# Shaping a minibinder against an Emticicia monooxygenase

The surface we are looking at belongs to an antibiotic biosynthesis monooxygenase from Emticicia. It offered the binder a valine and a methionine on one helix, a pair of arginines beside a tyrosine, and a proline-rich loop leading into a strand. An 86-residue minibinder covered this surface, mostly with its third helix. Every structure and binding effect here was computed, and none was measured.

The target sequence: MKIFLLLTGLLCFQQLAFSQNKVLEIVTIEIKEGTNKDFEDAITKAKAVISKAKGFISYEAKHCIEQENKYVFLIYWESVEAHMKGFRESDLYKEYRSFLAPFFKTPPVVQHFN

The starting binder: GMTLLERLQEAMRRFNEYVTTDDDLAKKYYFKALRVMKRMERNGVKLMADTPATFQAYDMFMDIKDFLEDKFPDEDFDADSEEEEE

Predicted starting complex, target first:
């Protein structure tokens, strides 16, 4: 069964190579004053939309303790391309954005981490 | 002299300076950034791939464009401004 172990090891290596492209998207958001509760409700609706996207893995939203109107989203994607080319250029993104955009005071800041 | 990347970054910095106080100036600097980005692409720059700095600039540009499209849904932010208005 030595050949079987080599093939199993090669398949695991190929799976690890593909999984190394996983990416954390961090979105820093400033919202309009006094809109926190409505924004947090909108996040629930937006989360349902983004979860349909190809290559989407998971989504969290966090409220900044020190800055009342500041939030971050932590979004895992299979790749930068799944986020930036697949989702962000899609009609699904337009729907996602429609729930959140009314609350933005300034453009959200998007960065990618791995 | 300023590189195209540095001109793009400066235009976006100027956008952010006015984004909450002067919509007309913010839009002016957005279109300046758009013109520079189109020149970079014509010159063969692959914004997401070439360097971390070009990727960061691409991220910032897309964030700004999305914000303007949402705030002014009846306006065209893909339209090319006259290159000689600078």
């Amino acid at each position: 069964m030595k050949i079987f172990l080599l093939l199993t090891g090669l398949l695991c290596f190929q799976q690890l190579a593909f999984s190394q492209n996983k990416v954390l998207e961090i979105v820093t958001i400033e919202i309009k004053e006094g809109t926190n509760k409505d924004f947090e409700d909108a996040i629930t609706k937006a989360k349902a939309v983004i979860s349909k996207a190809k290559g989407f893995i998971s989504y969290e939203a966090k409220h900044c303790i020190e800055q009342e109107n500041k939030y971050v989203f932590l979004i895992y994607w299979e790749s930068v391309e799944a986020h930036m080319k697949g989702f962000r250029e899609s009609d699904l993104y337009k729907e996602y954005r429609s729930f959140l955009a009314p609350f933005f005071k300034t453009p959200p800041v998007v960065q990618h981490f791995n | 002299g300023m590189t195209l990347l540095e001109r793009l970054q400066e235009a976006m910095r100027r956008f952010n300076e006015y984004v909450t106080t002067d919509d007309d100036l913010a839009k002016k600097y957005y279109f300046k950034a758009l013109r520079v980005m189109k020149r970079m692409e014509r010159n063969g720059v692959k914004l997401m791939a070439d360097t971390p700095a070009t990727f960061q600039a691409y991220d910032m540009f897309m964030d700004i464009k999305d914000f303007l499209e949402d705030k002014f849904p009846d306006e065209d932010f893909d339209a090319d401004s006259e290159e000689e208005e600078e």

A script chose substitutions, and each variant was built on the current lead and compared with it. Among the residues I name, those numbered 80 and above are the target's, and the rest are the binder's.

## Around the target's arginines

We begin with K46D/M48I/D63E. On the binder, K46 had no lasting contact, and M48, in the same loop, lay against the target's M84 and K85. D63, on the third helix, formed a salt bridge with R88, touched P108 and V110, and hydrogen-bonded to the V110 backbone.

The variant scored above the start and became the current lead. E63 kept those contacts except the hydrogen bond, I48 only grazed its partners, and D46 stayed clear. The contacts do not explain the gain.

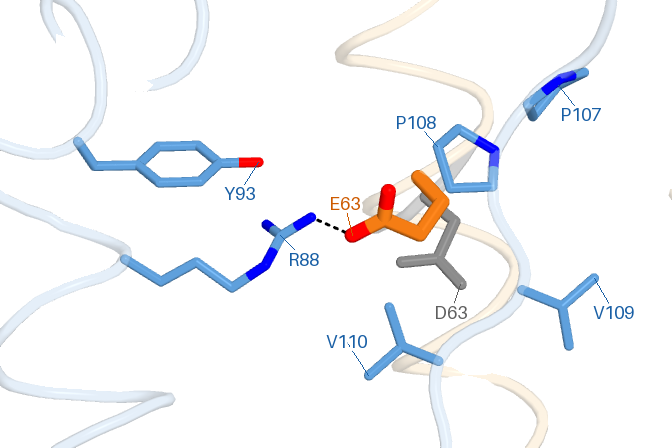
D63E near the target's R88, P108 and V110, with the old side chain gray, the new one orange and target residues blue. These views use one predicted model apiece and draw its polar contacts as dashes; some don't hold up in repeat predictions, and the text doesn't count them.

Next came A49K/Y58H/M62L. The loop residue A49 had no regular partner, while on the third helix Y58 rested on M84 and M62 brushed R88. Predicted binding was about the same, so the lead stayed. L62 settled against R88 with a backbone hydrogen bond, but H58 loosened from M84, K49 hardly reached E81, and D66 stopped packing against Y93. Gains and losses may have cancelled.

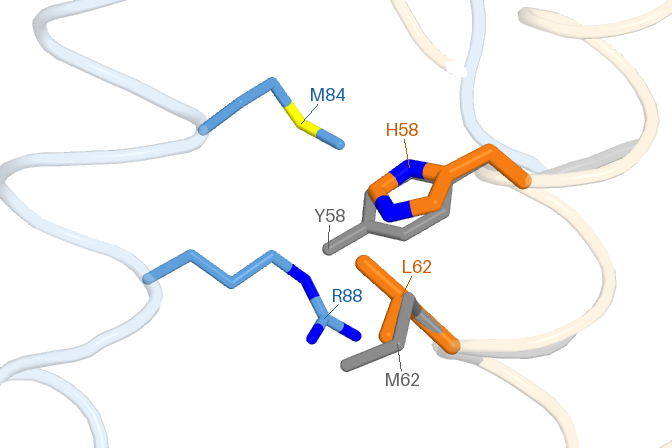
M62L and Y58H beside the target's M84 and R88.

F55Y/Y58W/E63D altered three residues of the third helix: F55, which covered V80, M84 and H112; Y58, on M84; and E63, paired with R88. It was predicted to bind far worse and was dropped. Y55 scarcely met M84, W58 turned to R88, and D63 kept only its salt bridge. The binder's D59 gained bonds to R88, while D66 lost Y93. Since aspartate at 63 had served in the start, I suspect the larger rings fitted poorly around M84.

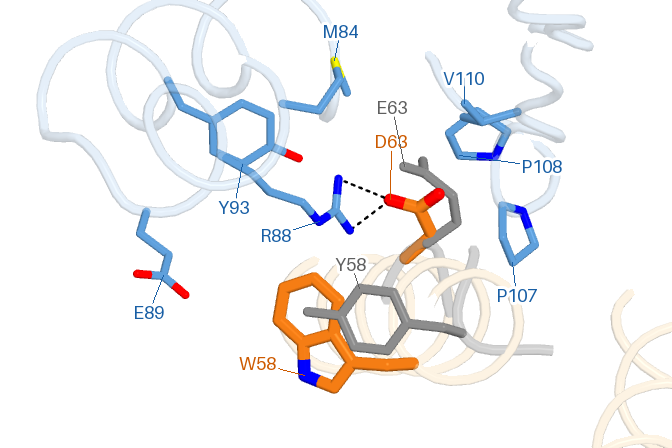
E63D and Y58W with the target's M84, R88, Y93 and V110.

M62L/D70T revisited the light contact between M62 and R88 and replaced D70, which had a salt bridge to R97 and touched A101. This pair was predicted to bind more tightly, and both were carried forward. L62 again packed against R88 with a backbone hydrogen bond. T70 hydrogen-bonded to R97 and lay against A101 and P102. Elsewhere, I48 closed onto M84 and K85, and T20 left K105.

Threonine offers both a hydroxyl and a methyl group, which may suit a spot between an arginine and nonpolar residues, though it was never tested alone.

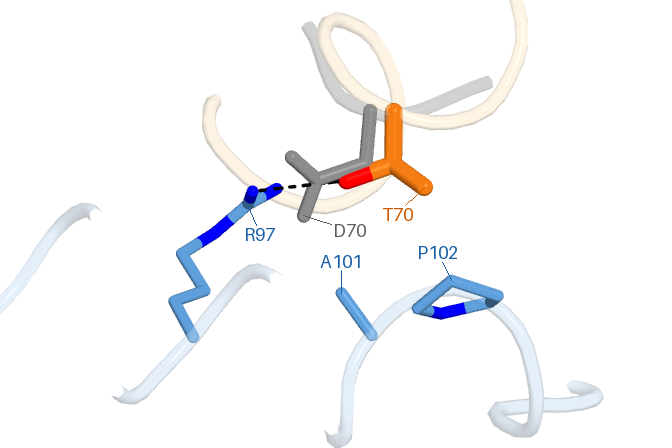
D70T beside the target's R97, A101 and P102.

## The methionine patch and the proline-rich loop

In M37Y/F55L/D59S, M37 on the second helix had no steady partner, F55 covered the target's V80, M84 and H112, and D59 skimmed M84, V110 and H112. The variant scored above the current lead and replaced it. L55 held V80 and M84 but gave up H112, S59 remained marginal, and Y37 made no lasting contact. Leucine may fit this nonpolar patch more comfortably, or removing a nearby charge may have helped.

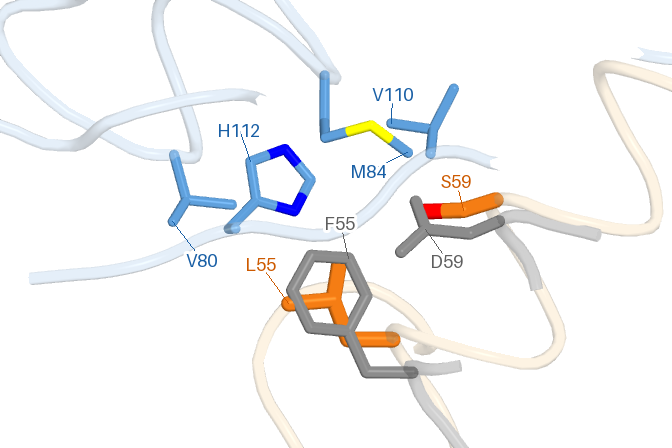
F55L and D59S with the target's V80, M84, V110 and H112.

S59E/F67M changed that marginal serine along with F67, whose ring reached from the third helix across the target's loop, F104 through P107. It was predicted to bind more weakly and was set aside. E59 packed against M84, V110 and H112 and hydrogen-bonded to the histidine. M67, however, missed K105, and F15 on the binder's first helix lost P107. A poorer fit at the loop may have outweighed the added contacts.

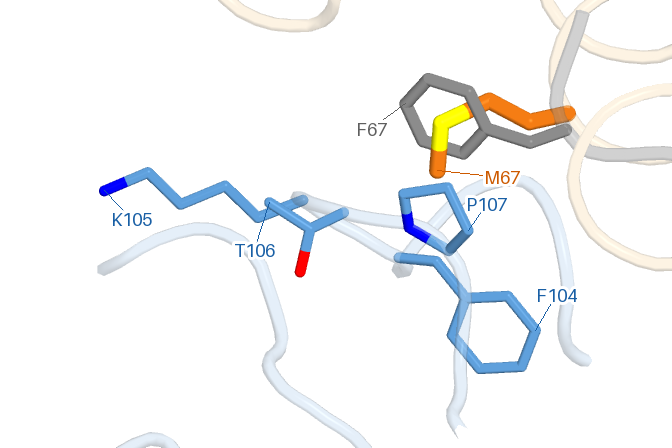
F67M against the target's F104, K105, T106 and P107.

A49K/Y58H returned to the uninvolved A49 and to Y58, which rested on M84. The prediction hardly moved, and neither was kept. K49 touched E81 and H58 still met M84, suggesting that a smaller ring could serve there.

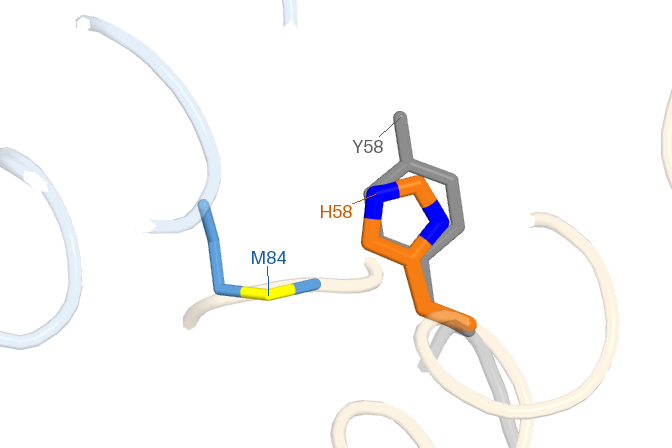
Y58H beside the target's M84.

## The rim of the interface

T54I/M60E changed two residues of the third helix that had no consistent contact with the target. It scored level with the current lead, which remained. Neither new side chain engaged the target either, which probably explains the indifference.

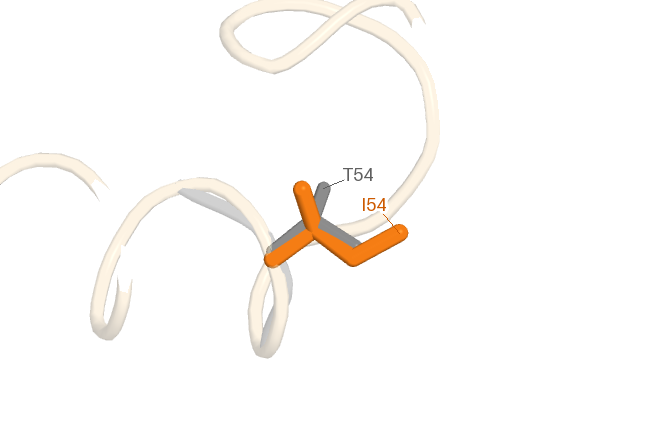
T54I, with no target residue near enough to be drawn.

E41K/A49K put lysines at two positions without regular partners, one on the second helix and one in the following loop. Predicted binding was essentially unchanged, and the lead stood. K41 stayed clear, but K49 formed a salt bridge with the target's E81. Exposed charge pairs often yield little, because water already solvates both partners, and that may have applied here.

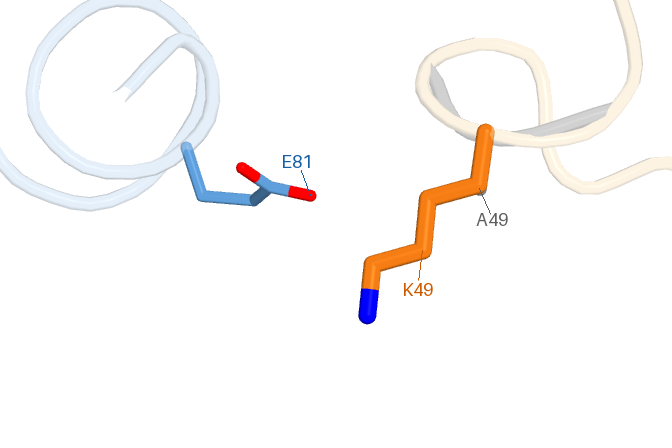
A49K next to the target's E81.

## The charged middle of the third helix

Now consider V19E/L62N/D66V. V19, in a binder loop, brushed T106 and P107, and L62 lay against R88. D66 bridged both R88 and R97 and hydrogen-bonded to Y93. The variant scored below the current lead and was discarded. V66 retained only packing against R97, N62 and E19 made faint contacts, and F15 lost P107. Valine cannot replace a carboxylate's polar bonds, so position 66 was the likeliest cause.

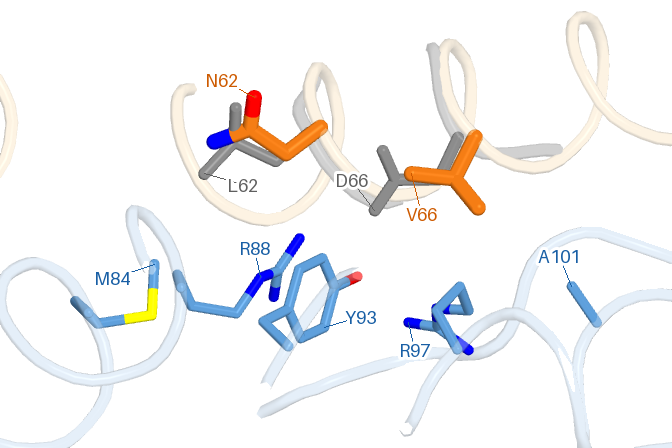
D66V and L62N with the target's R88, Y93 and R97.

S59A/E63K/D66T replaced the lightly engaged S59, then E63, which met R88 and V110, and D66, which linked both arginines and Y93. It was predicted to bind far more weakly and was rejected. No reliable arrangement of the complex emerged, so there were no contacts to read. Removing two acids and adding a lysine opposite two arginines plausibly turned attraction into repulsion.

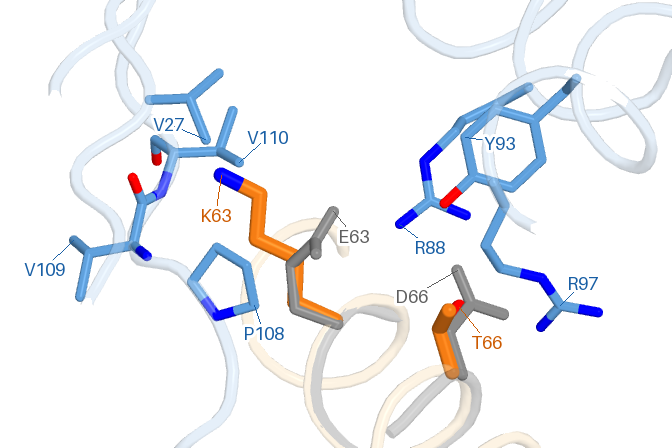
E63K and D66T, laid onto the earlier design's pose, near the target's R88, Y93 and R97.

## The target's loop and the binder's flanks

In F15M/F67V/E69K, F15 had touched the target's P107, F67 had spanned F104 through P107, and E69 on the third helix had paired with R97. This one scored far below the current lead and went no further. M15 lost contact, V67 reached only P107, and K69 put a positive charge near R97. Both lost packing and repulsion probably contributed.

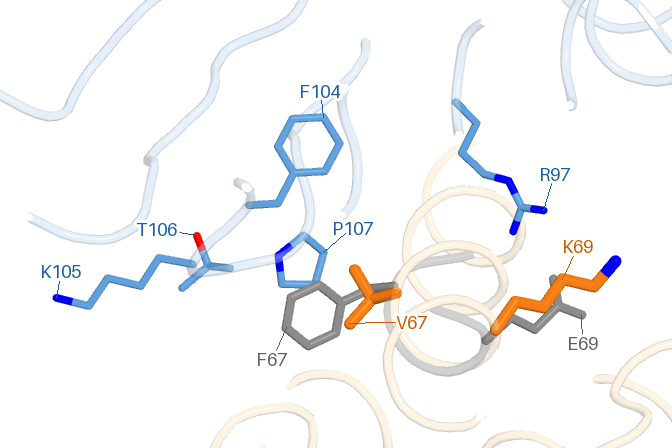
F67V and E69K with the target's R97 and F104 through P107.

F15D/L55E/F67Y changed the same two phenylalanines at the target's loop, plus L55, which sat on V80 and M84. Predicted binding was far worse, so the lead held. The binder could not be placed with confidence. My inference is that acids were costly against two nonpolar patches, and the tyrosine's own effect remained unknown.

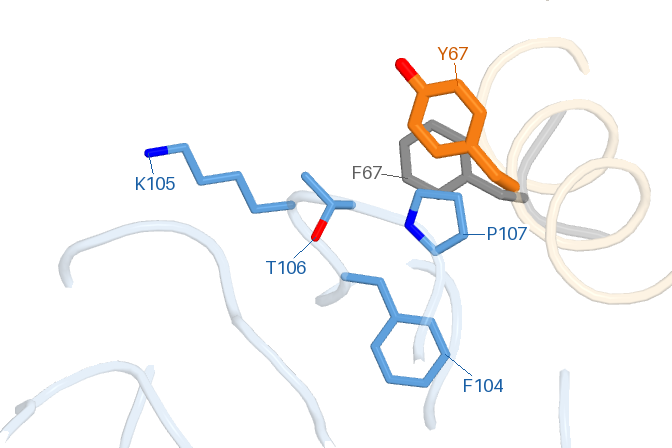
F67Y, laid onto the earlier design's pose, beside the target's F104 through P107.

K32R/A49K involved K32 on the second helix and A49 in the loop, neither in steady contact. It scored about even with the current lead and was not adopted. R32 found no partner, and K49 again paired with the target's E81, reinforcing the impression that this bridge added little.

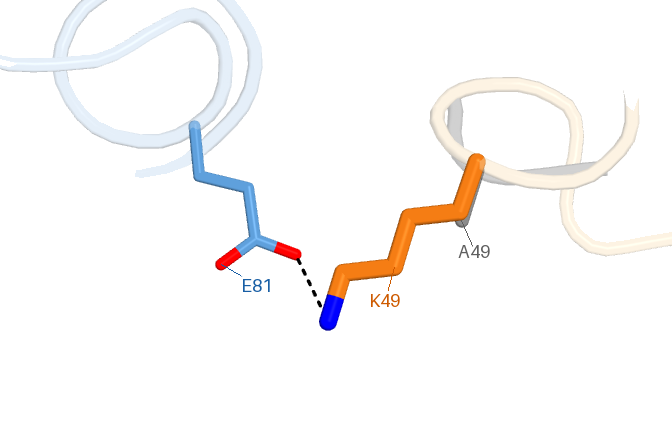
A49K with the target's E81.

## Between the arginines and the strand

Q56E/E63L/E69N lay wholly on the third helix, where Q56 grazed the target's Q111, E63 met R88 and V110, and E69 paired with R97. It was predicted to bind worse and was left behind. L63 packed against V109 and V110, N69 scarcely reached R97, and E56 remained peripheral. The nonpolar contact apparently did not repay the loss of both salt bridges.

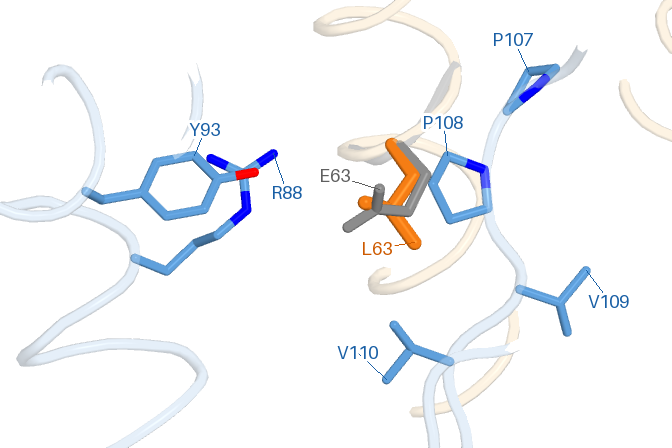
E63L near the target's R88, V109 and V110.

L25M/D46N/E63S combined two positions without steady contacts, on the second helix and in the loop, with E63, the partner of R88 and V110. There was no appreciable change in predicted binding, and the lead stayed. M25 and N46 remained uninvolved. S63 gave up the salt bridge but touched P108 and hydrogen-bonded to its backbone, while the binder's M60 gained P107. Those contacts may have compensated, so the bridge from 63 appeared replaceable.

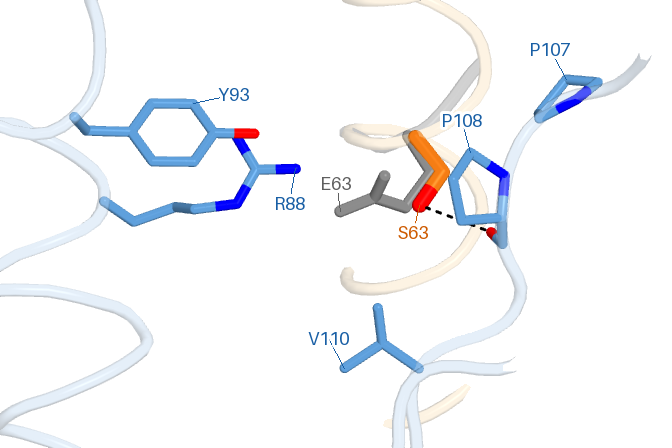
E63S near the target's R88, P107, P108 and V110.

## Across the covered surface

F15L/D66T/F67M altered F15 on the target's P107, D66 among R88, Y93 and R97, and F67 along the loop. It scored far below the current lead and was dropped. T66 hydrogen-bonded to R88 and Y93 but made no salt bridges, L15 lost contact, and M67 missed K105. Neutral hydrogen bonds may have been a poor exchange for the charge, though the loss of both rings could have mattered as much.

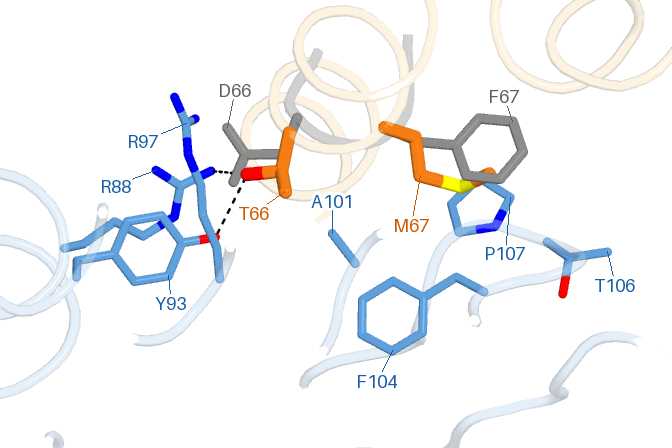
F67M and D66T with the target's R88, Y93, R97, F104 and P107.

In I48Y/E63V, the loop residue I48 had rested on the target's E81 and M84, and E63 had engaged R88 and V110. The pair was predicted to bind more weakly and was not kept. Y48 spread over V80, M84 and K85 and hydrogen-bonded to the E81 backbone, while L55 lost both V80 and M84. V63 met P107 and P108, with no salt bridge. The tyrosine may have crowded out L55, and valine offered no polar bond in place of the glutamate's.

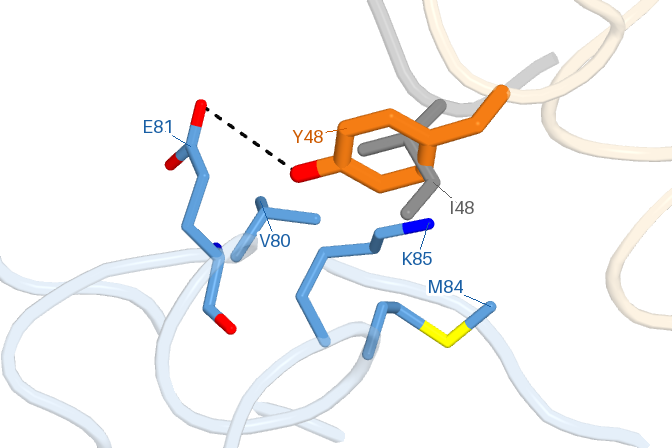
I48Y with the target's V80, E81, M84 and K85.

## The whole interface

The best design overall was the lead established by M37Y/F55L/D59S, carrying M37Y/K46D/M48I/F55L/D59S/M62L/D63E/D70T in all. It was predicted to bind far better than the start, with a confidently modelled interface.

Its sequence: GMTLLERLQEAMRRFNEYVTTDDDLAKKYYFKALRVYKRMERNGVDLIADTPATLQAYSMFLEIKDFLETKFPDEDFDADSEEEEE

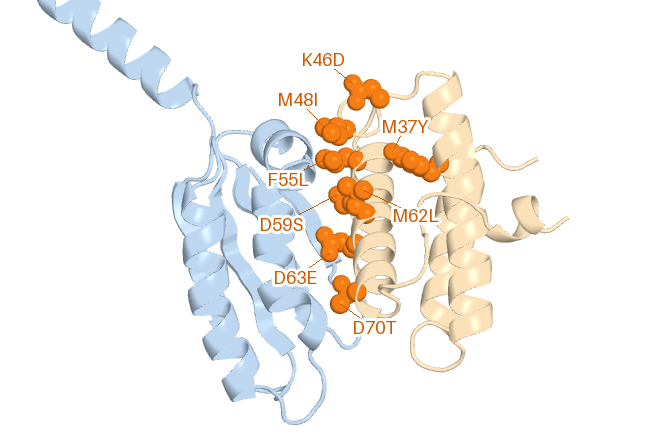
The final complex, with the target pale blue, the binder pale orange and side chains that differ from the start as orange spheres.

So what did this target want from a binder? At the charged center, the predictions favored aspartate at 66, joining the target's R88, Y93 and R97, supported by glutamates at 63 and 69. Serine was tolerated at 63, where it found a backbone hydrogen bond. Leucine at 62 lay against R88, and threonine at 70 against A101 and P102.

On either side, the predictions favored well-fitted nonpolar groups: phenylalanines at 15 and 67, with I64, at the proline-rich loop, and I48, L55 and a ring such as Y58 around M84. Extra charge pairing with E81 brought no evident benefit.

The variants that scored below their lead put lysine opposite the arginines, removed the acid at 66, made 63 hydrophobic, replaced those phenylalanines, or brought acids or bulkier rings to the methionine patch. Those are the changes the predictions argued against, bearing in mind that each came with other substitutions.